User: The target is a DUF4926 domain-containing protein from Acidobacteriaceae.

Target sequence: MTPAERADLPSLTEKIVHLETVQGDKLMAKLLFVFDEGETPDLFCVEVERGQEGTWIEKPEAGYSILLADVASVKVEPNQ

Starting nanobody, numbered sequentially along the chain: EVQLVESGGRLVRTGGSLRLSCAASGRTSSIYFMGWFRQAPGKEREVVAAINSHNRFTWHADFVKGRFTISRDNAKNTVYLQMNSLKPEDTAVYYCAASTSVSVRWSELDYWGQGTQVTVSS

Advisor: Every structure and effect described here is computed rather than measured, and rests on how a structure prediction rates the interface.

User: What does Phe57Arg in the nanobody's CDR2 do?

Advisor: Phe57Arg is predicted to weaken binding. In the starting design, Phe57 lies against the target's Leu32, Phe33 and Phe44. The mutant has no reliable pose, so its contacts are unknown, but a charged side chain probably suits this hydrophobic patch poorly. The starting design remains the parent, the best so far, on which each mutation is made.

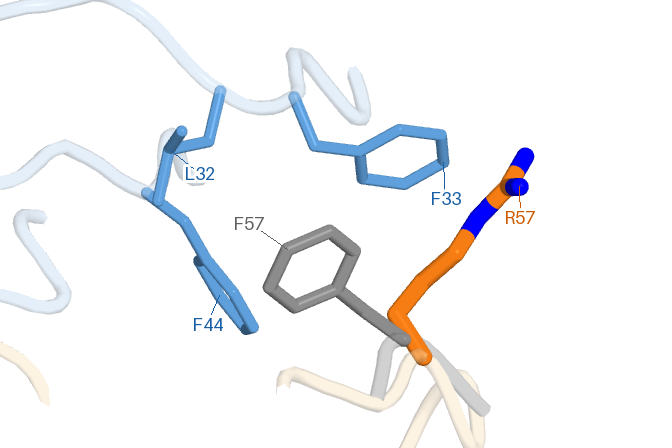
Phe57Arg laid onto the parent's pose, with the old side chain gray, the new one orange, and target Leu32, Phe33 and Phe44 blue. In every panel, a dashed line is a polar contact in that particular model; the discussion ignores those that don't recur across predictions.

User: What about Ser103Met in CDR3?

Advisor: This design is a poorer predicted binder and is set aside. Ser103 hydrogen-bonds to target Asp70 and the backbone of target Leu67. Methionine lacks the hydroxyl for those bonds, a plausible cause, although the mutant cannot be placed with confidence.

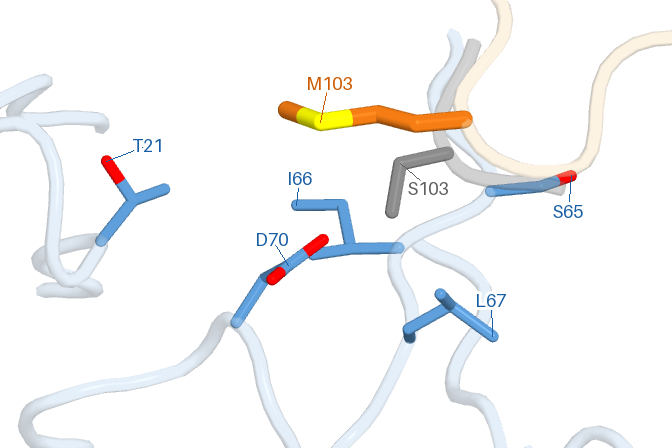
Ser103Met with target Ile66, Leu67 and Asp70.

User: And Asn52Tyr in CDR2?

Advisor: Asn52Tyr is computed to be unfavorable, so the parent stays. Asn52 hydrogen-bonds to target Asp42 and rests on target Phe44. Tyrosine may be too large for that space, but the modelled complex is too uncertain to show it.

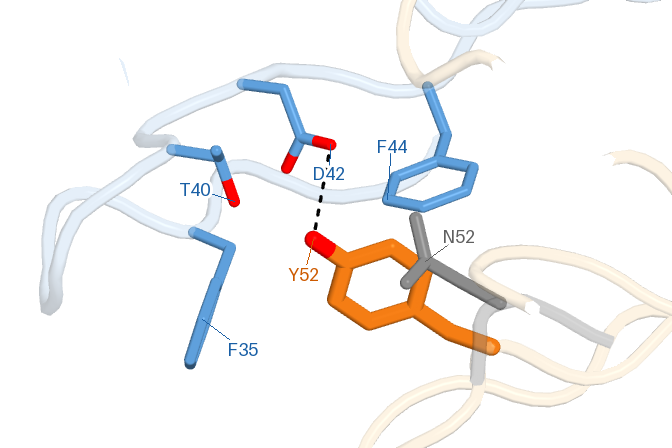
Asn52Tyr with target Phe35, Thr40, Asp42 and Phe44.

User: How does Asn52Ala fare?

Advisor: It is predicted to strengthen binding greatly. Alanine keeps the contact with target Phe44 and gives up the bond to target Asp42. Binder His54 now bonds to that aspartate and touches target Phe35, while binder Trp106 loses a hydrogen bond to target Ser65. A smaller residue may let the loop settle better against the aromatic surface. This design becomes the parent.

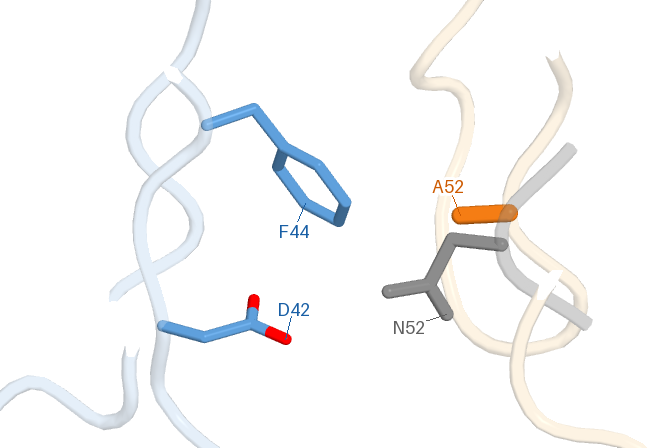
Asn52Ala with target Asp42 and Phe44.

User: What happens with Arg56Pro in CDR2?

Advisor: The mutation is predicted to be advantageous. Arg56 only grazes target Phe33, whereas proline sits against both Phe33 and Phe35 of the target. Binder Asn55 also reaches target Phe44, though His54 loses its recently gained contacts. Proline's compact nonpolar ring probably suits the aromatic patch and may steady the loop. Pro56 joins Ala52 in the parent.

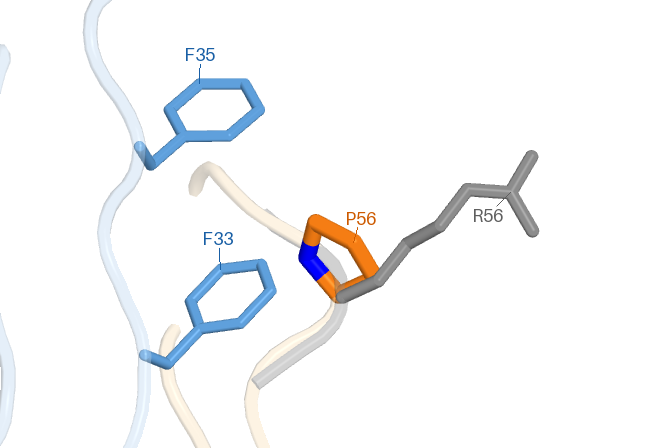
Arg56Pro with target Phe33 and Phe35.

User: What is the effect of Arg105Ile in CDR3?

Advisor: Arg105Ile is predicted to be damaging and is not kept. Arginine touches target Ala62 and Tyr64 and hydrogen-bonds to the tyrosine. Isoleucine retains only the packing against Tyr64, and binder Ser103 loses its bond to target Asp70. Arginine's reach and polar tip both seem useful here.

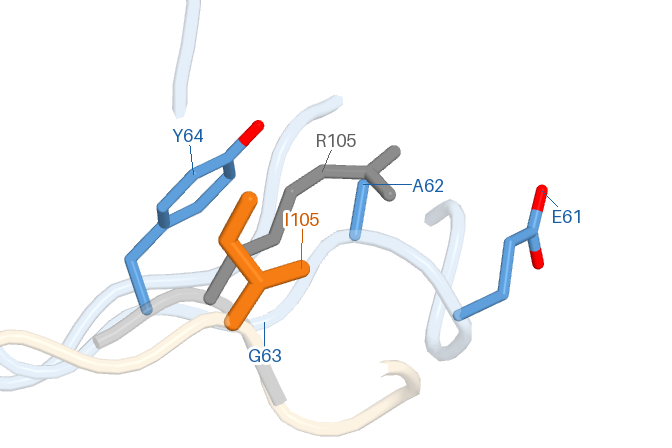
Arg105Ile with target Glu61, Ala62, Gly63 and Tyr64.

User: And Ser103Leu in CDR3?

Advisor: This is a much poorer predicted binder than the parent, which keeps serine. Leucine contacts target Ile66 but forfeits the hydrogen bonds to the target's Asp70 and Leu67 backbone. The hydrophobic contact apparently cannot make up for those polar links.

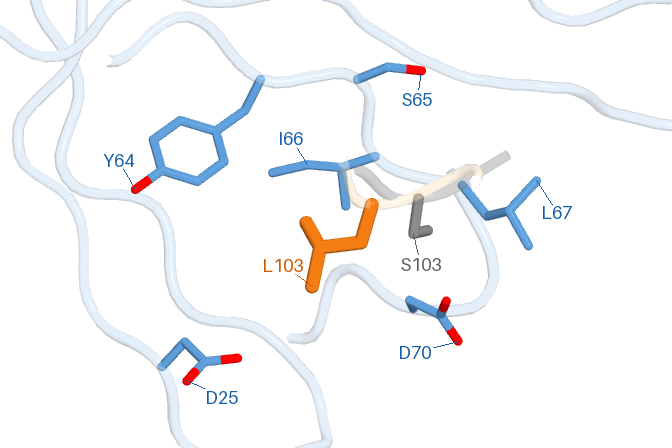
Ser103Leu with target Ile66, Leu67 and Asp70.

User: What does Trp59Arg in CDR2 do?

Advisor: It is predicted to weaken binding, so tryptophan stays. In the parent, Trp59 lies against target Pro60. Arginine instead touches target Leu32 and forms a salt bridge with target Glu58. Aromatic rings pack well on proline, and a salt bridge that competes with water may be worth less.

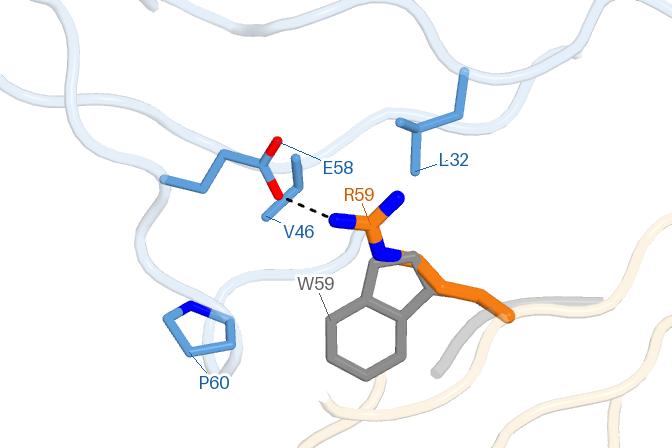
Trp59Arg with target Leu32, Glu58 and Pro60.

User: How about Ser103Asn in CDR3?

Advisor: Ser103Asn is computed to be favorable. Like serine, asparagine hydrogen-bonds to the target's Asp70 and Leu67 backbone, and binder Ser107 gains packing against target Glu61. The amide may reach the same partners with better geometry, though the contacts alone do not establish why it helps. The parent now carries Ala52, Pro56 and Asn103.

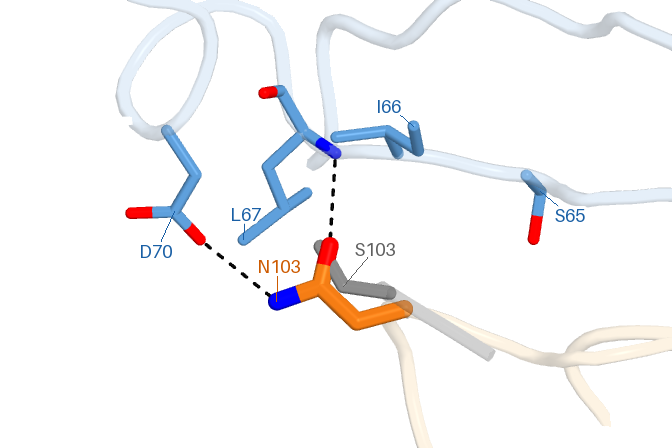
Ser103Asn with target Ile66, Leu67 and Asp70.

User: What comes of Phe57Tyr in CDR2?

Advisor: It is predicted to be strongly damaging and is dropped. Tyrosine meets the same target residues as phenylalanine: Leu32, Phe33 and Phe44. However, binder Asn55 and Pro56 both lose target Phe33, and binder Arg105 loses target Ala62, while binder Trp106 gains contacts with target Phe44 and Ser65. The added hydroxyl may be costly to bury or may displace its neighbors, but the ring's own contacts do not explain so large an effect.

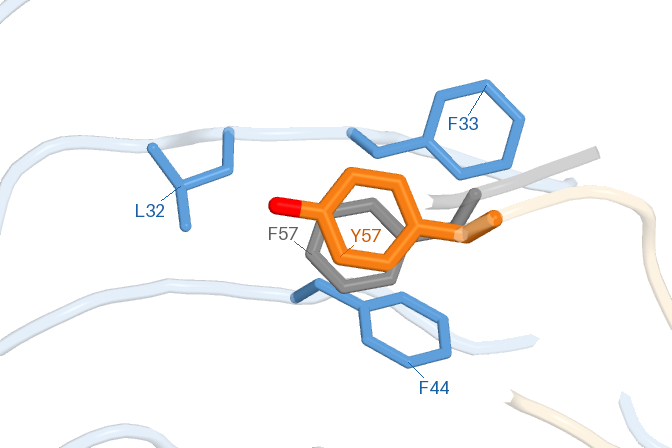
Phe57Tyr with target Leu32, Phe33 and Phe44.

User: And Phe57Leu at the same position?

Advisor: Phe57Leu is predicted to weaken binding sharply. Leucine still touches target Phe33 and Phe44 but no longer reaches Leu32. Among other shifts, binder Asn55 loses target Phe44 and framework Val47 gains target Pro60. Being hydrophobic seems insufficient without a broad, flat ring to cover the patch. Phe57 stays.

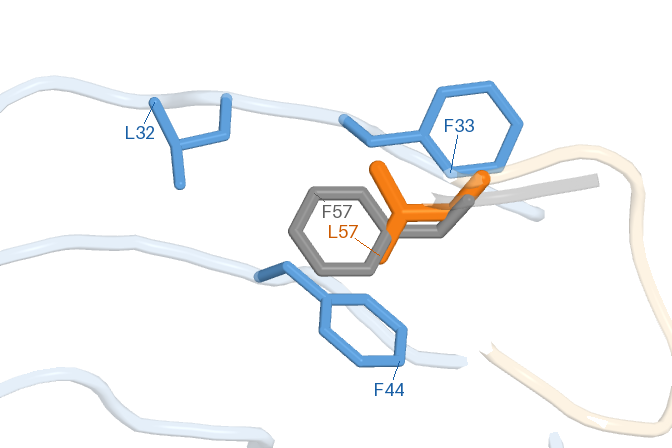
Phe57Leu with target Leu32, Phe33 and Phe44.

User: How does Asn103His in CDR3 compare with the parent?

Advisor: It is a poorer predicted binder, so asparagine is retained. Histidine keeps a hydrogen bond to target Asp70 and leans on target Ile66, but loses the bond to the target's Leu67 backbone. Binder Ser107 also stops packing against target Glu61. Taken together, the designs at 103 suggest a need for a small polar group that reaches both hydrogen-bond partners.

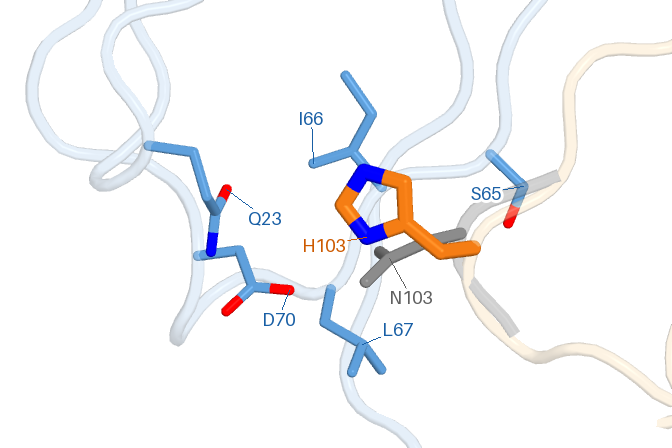
Asn103His with target Ile66, Leu67 and Asp70.

User: What about Asn55Phe in CDR2?

Advisor: Asn55Phe is computed to be highly unfavorable and is not carried forward. Asn55 touches the target's Phe33, Phe35 and Phe44 and hydrogen-bonds to its Asp42. Phenylalanine keeps only the first two contacts. Binder Ala52 also loses target Phe44, and binder Pro56 loses target Phe33, though CDR3 gains some packing. The large ring probably pushes CDR2 out of its close fit.

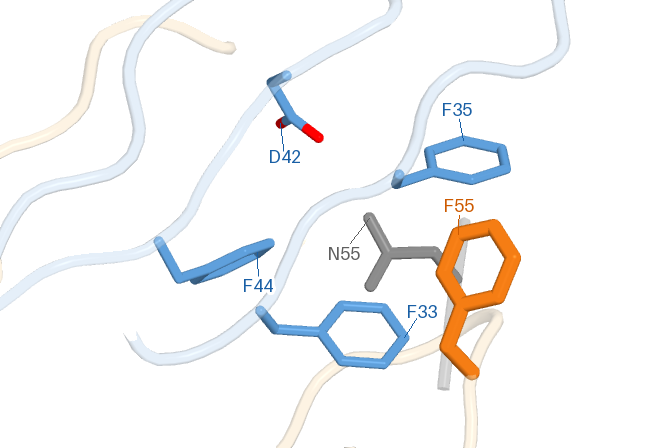
Asn55Phe with target Phe33, Phe35, Asp42 and Phe44.

User: And Asn55Gly?

Advisor: Glycine is predicted to be tolerated, with essentially no change, and the parent stays. It only brushes target Phe35 and makes no bond to target Asp42, while binder His54 picks up Phe35 and binder Trp106 bonds to target Ser65. The Asp42 bond thus appears dispensable, which points to bulk as the likelier problem with phenylalanine.

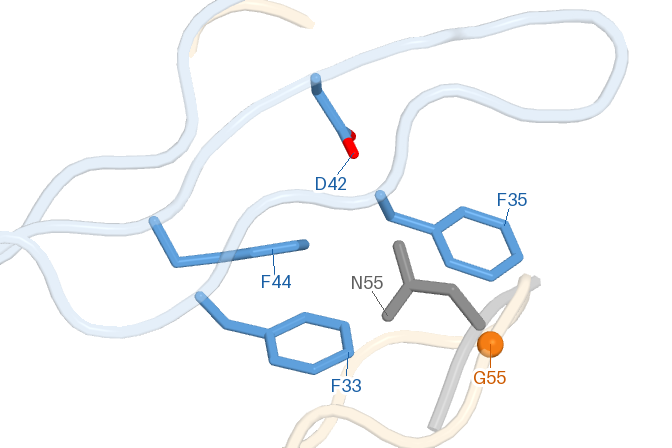
Asn55Gly with target Phe33, Phe35, Asp42 and Phe44.

User: What does Phe33Trp in the nanobody's CDR1 do?

Advisor: This design is a far poorer predicted binder and is set aside. The binder's Phe33 rests on target Phe44. Tryptophan keeps that contact and adds packing and a hydrogen bond with target Ser65, and CDR3 gains contacts too. Yet binder Tyr32, Ala52 and Arg105 lose their packing against target Ser65, Phe44 and Ala62, respectively. The larger ring seems to make its contacts at its neighbors' expense.

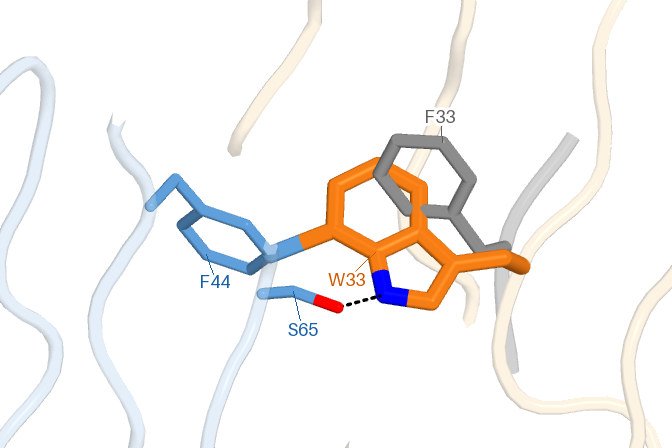
Binder Phe33Trp with target Phe44 and Ser65.

User: How does Ala52Glu in CDR2 fare?

Advisor: Ala52Glu is predicted to weaken binding greatly, so alanine stays. Glutamate still touches target Phe44 and adds a hydrogen bond to target Ser65, but it brings a negative charge close to target Asp42. Binder Trp59 also loses target Pro60, among other rearrangements. Repulsion and crowding are likely causes, consistent with the smallest residue tried here doing best.

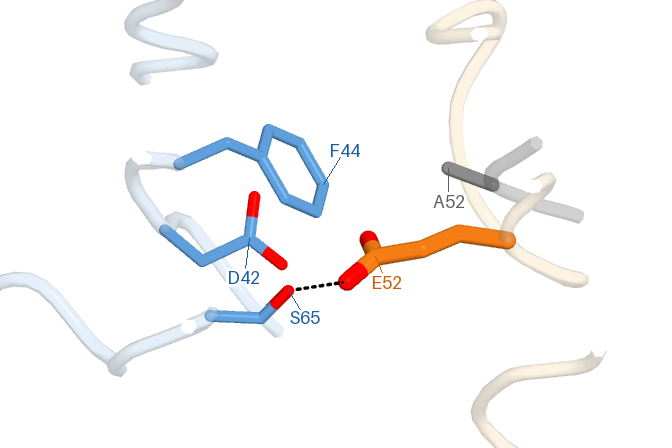
Ala52Glu with target Asp42, Phe44 and Ser65.

User: What happens with Ser107Asp in CDR3?

Advisor: The mutation is computed to be neutral and is not adopted. Serine packs against target Glu61 and hydrogen-bonds to its backbone. Aspartate keeps only the packing, and binder Arg105 loses its bond to target Tyr64. Neither bond looks essential, so the cost of Arg105Ile may lie more in its other lost contacts.

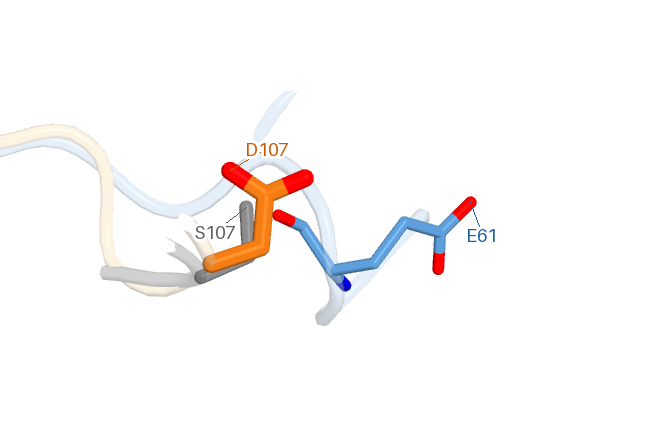
Ser107Asp with target Glu61.

User: And Ser107His?

Advisor: Ser107His is predicted to be tolerated, about level with the parent, which is kept. Histidine touches target Glu61 without serine's backbone bond, and binder Arg105 loses target Ala62. This position appears to accept side chains of quite different size and charge.

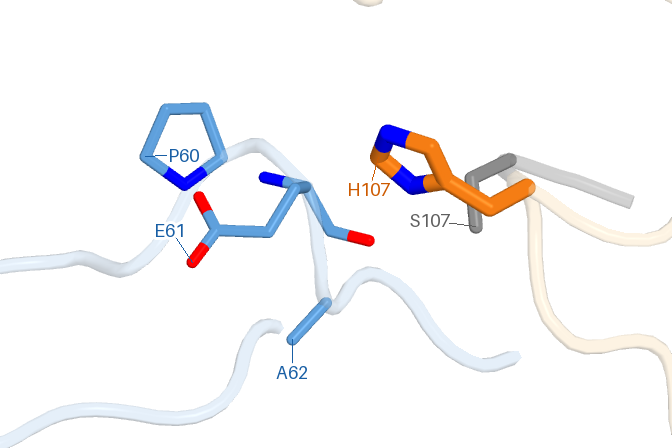
Ser107His with target Pro60, Glu61 and Ala62.

User: Which design is best overall?

Advisor: The design with Asn52Ala, Arg56Pro and Ser103Asn ranks highest. It is a far better predicted binder than the start, and its interface is modelled with confidence.

Its sequence: EVQLVESGGRLVRTGGSLRLSCAASGRTSSIYFMGWFRQAPGKEREVVAAIASHNPFTWHADFVKGRFTISRDNAKNTVYLQMNSLKPEDTAVYYCAASTSVNVRWSELDYWGQGTQVTVSS

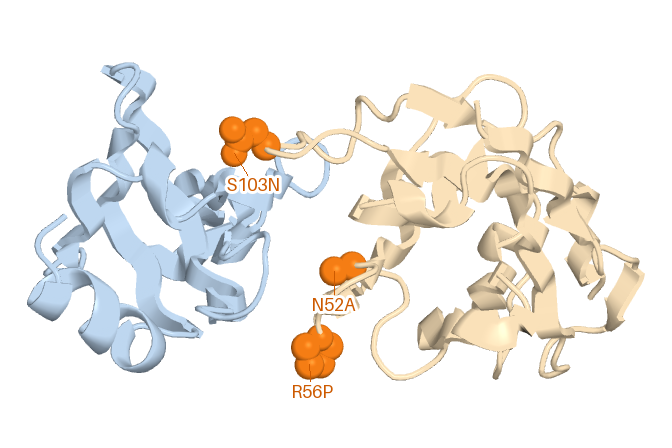
The whole final complex, with the target pale blue, the binder pale orange and the side chains that differ from the start as orange spheres.

User: What does this target want from a binder?

Advisor: The predictions favor a close nonpolar fit over the target's Leu32, Phe33, Phe35 and Phe44. On the binder, that means phenylalanine at 57 and 33, proline at 56, a small alanine at 52, and asparagine or glycine at 55, with Trp59 extending the cover to target Pro60.

They also favor a polar grip by CDR3. Binder Val104 and Trp106 pair backbone to backbone with the target strand at Ser65 and Gly63, and binder Arg105 lies along target Ala62 and Tyr64. Position 103 does best with a small polar residue, preferably asparagine, that bonds to both the target's Asp70 and its Leu67 backbone. Position 107 is permissive among the residues tried.

The predictions disfavor extra bulk at binder positions 33, 52 and 55, a negative charge beside target Asp42, hydrophobic or large residues at 103, arginine at 59 and isoleucine at 105. At 57, even the similar residues tyrosine and leucine are computed to be highly unfavorable.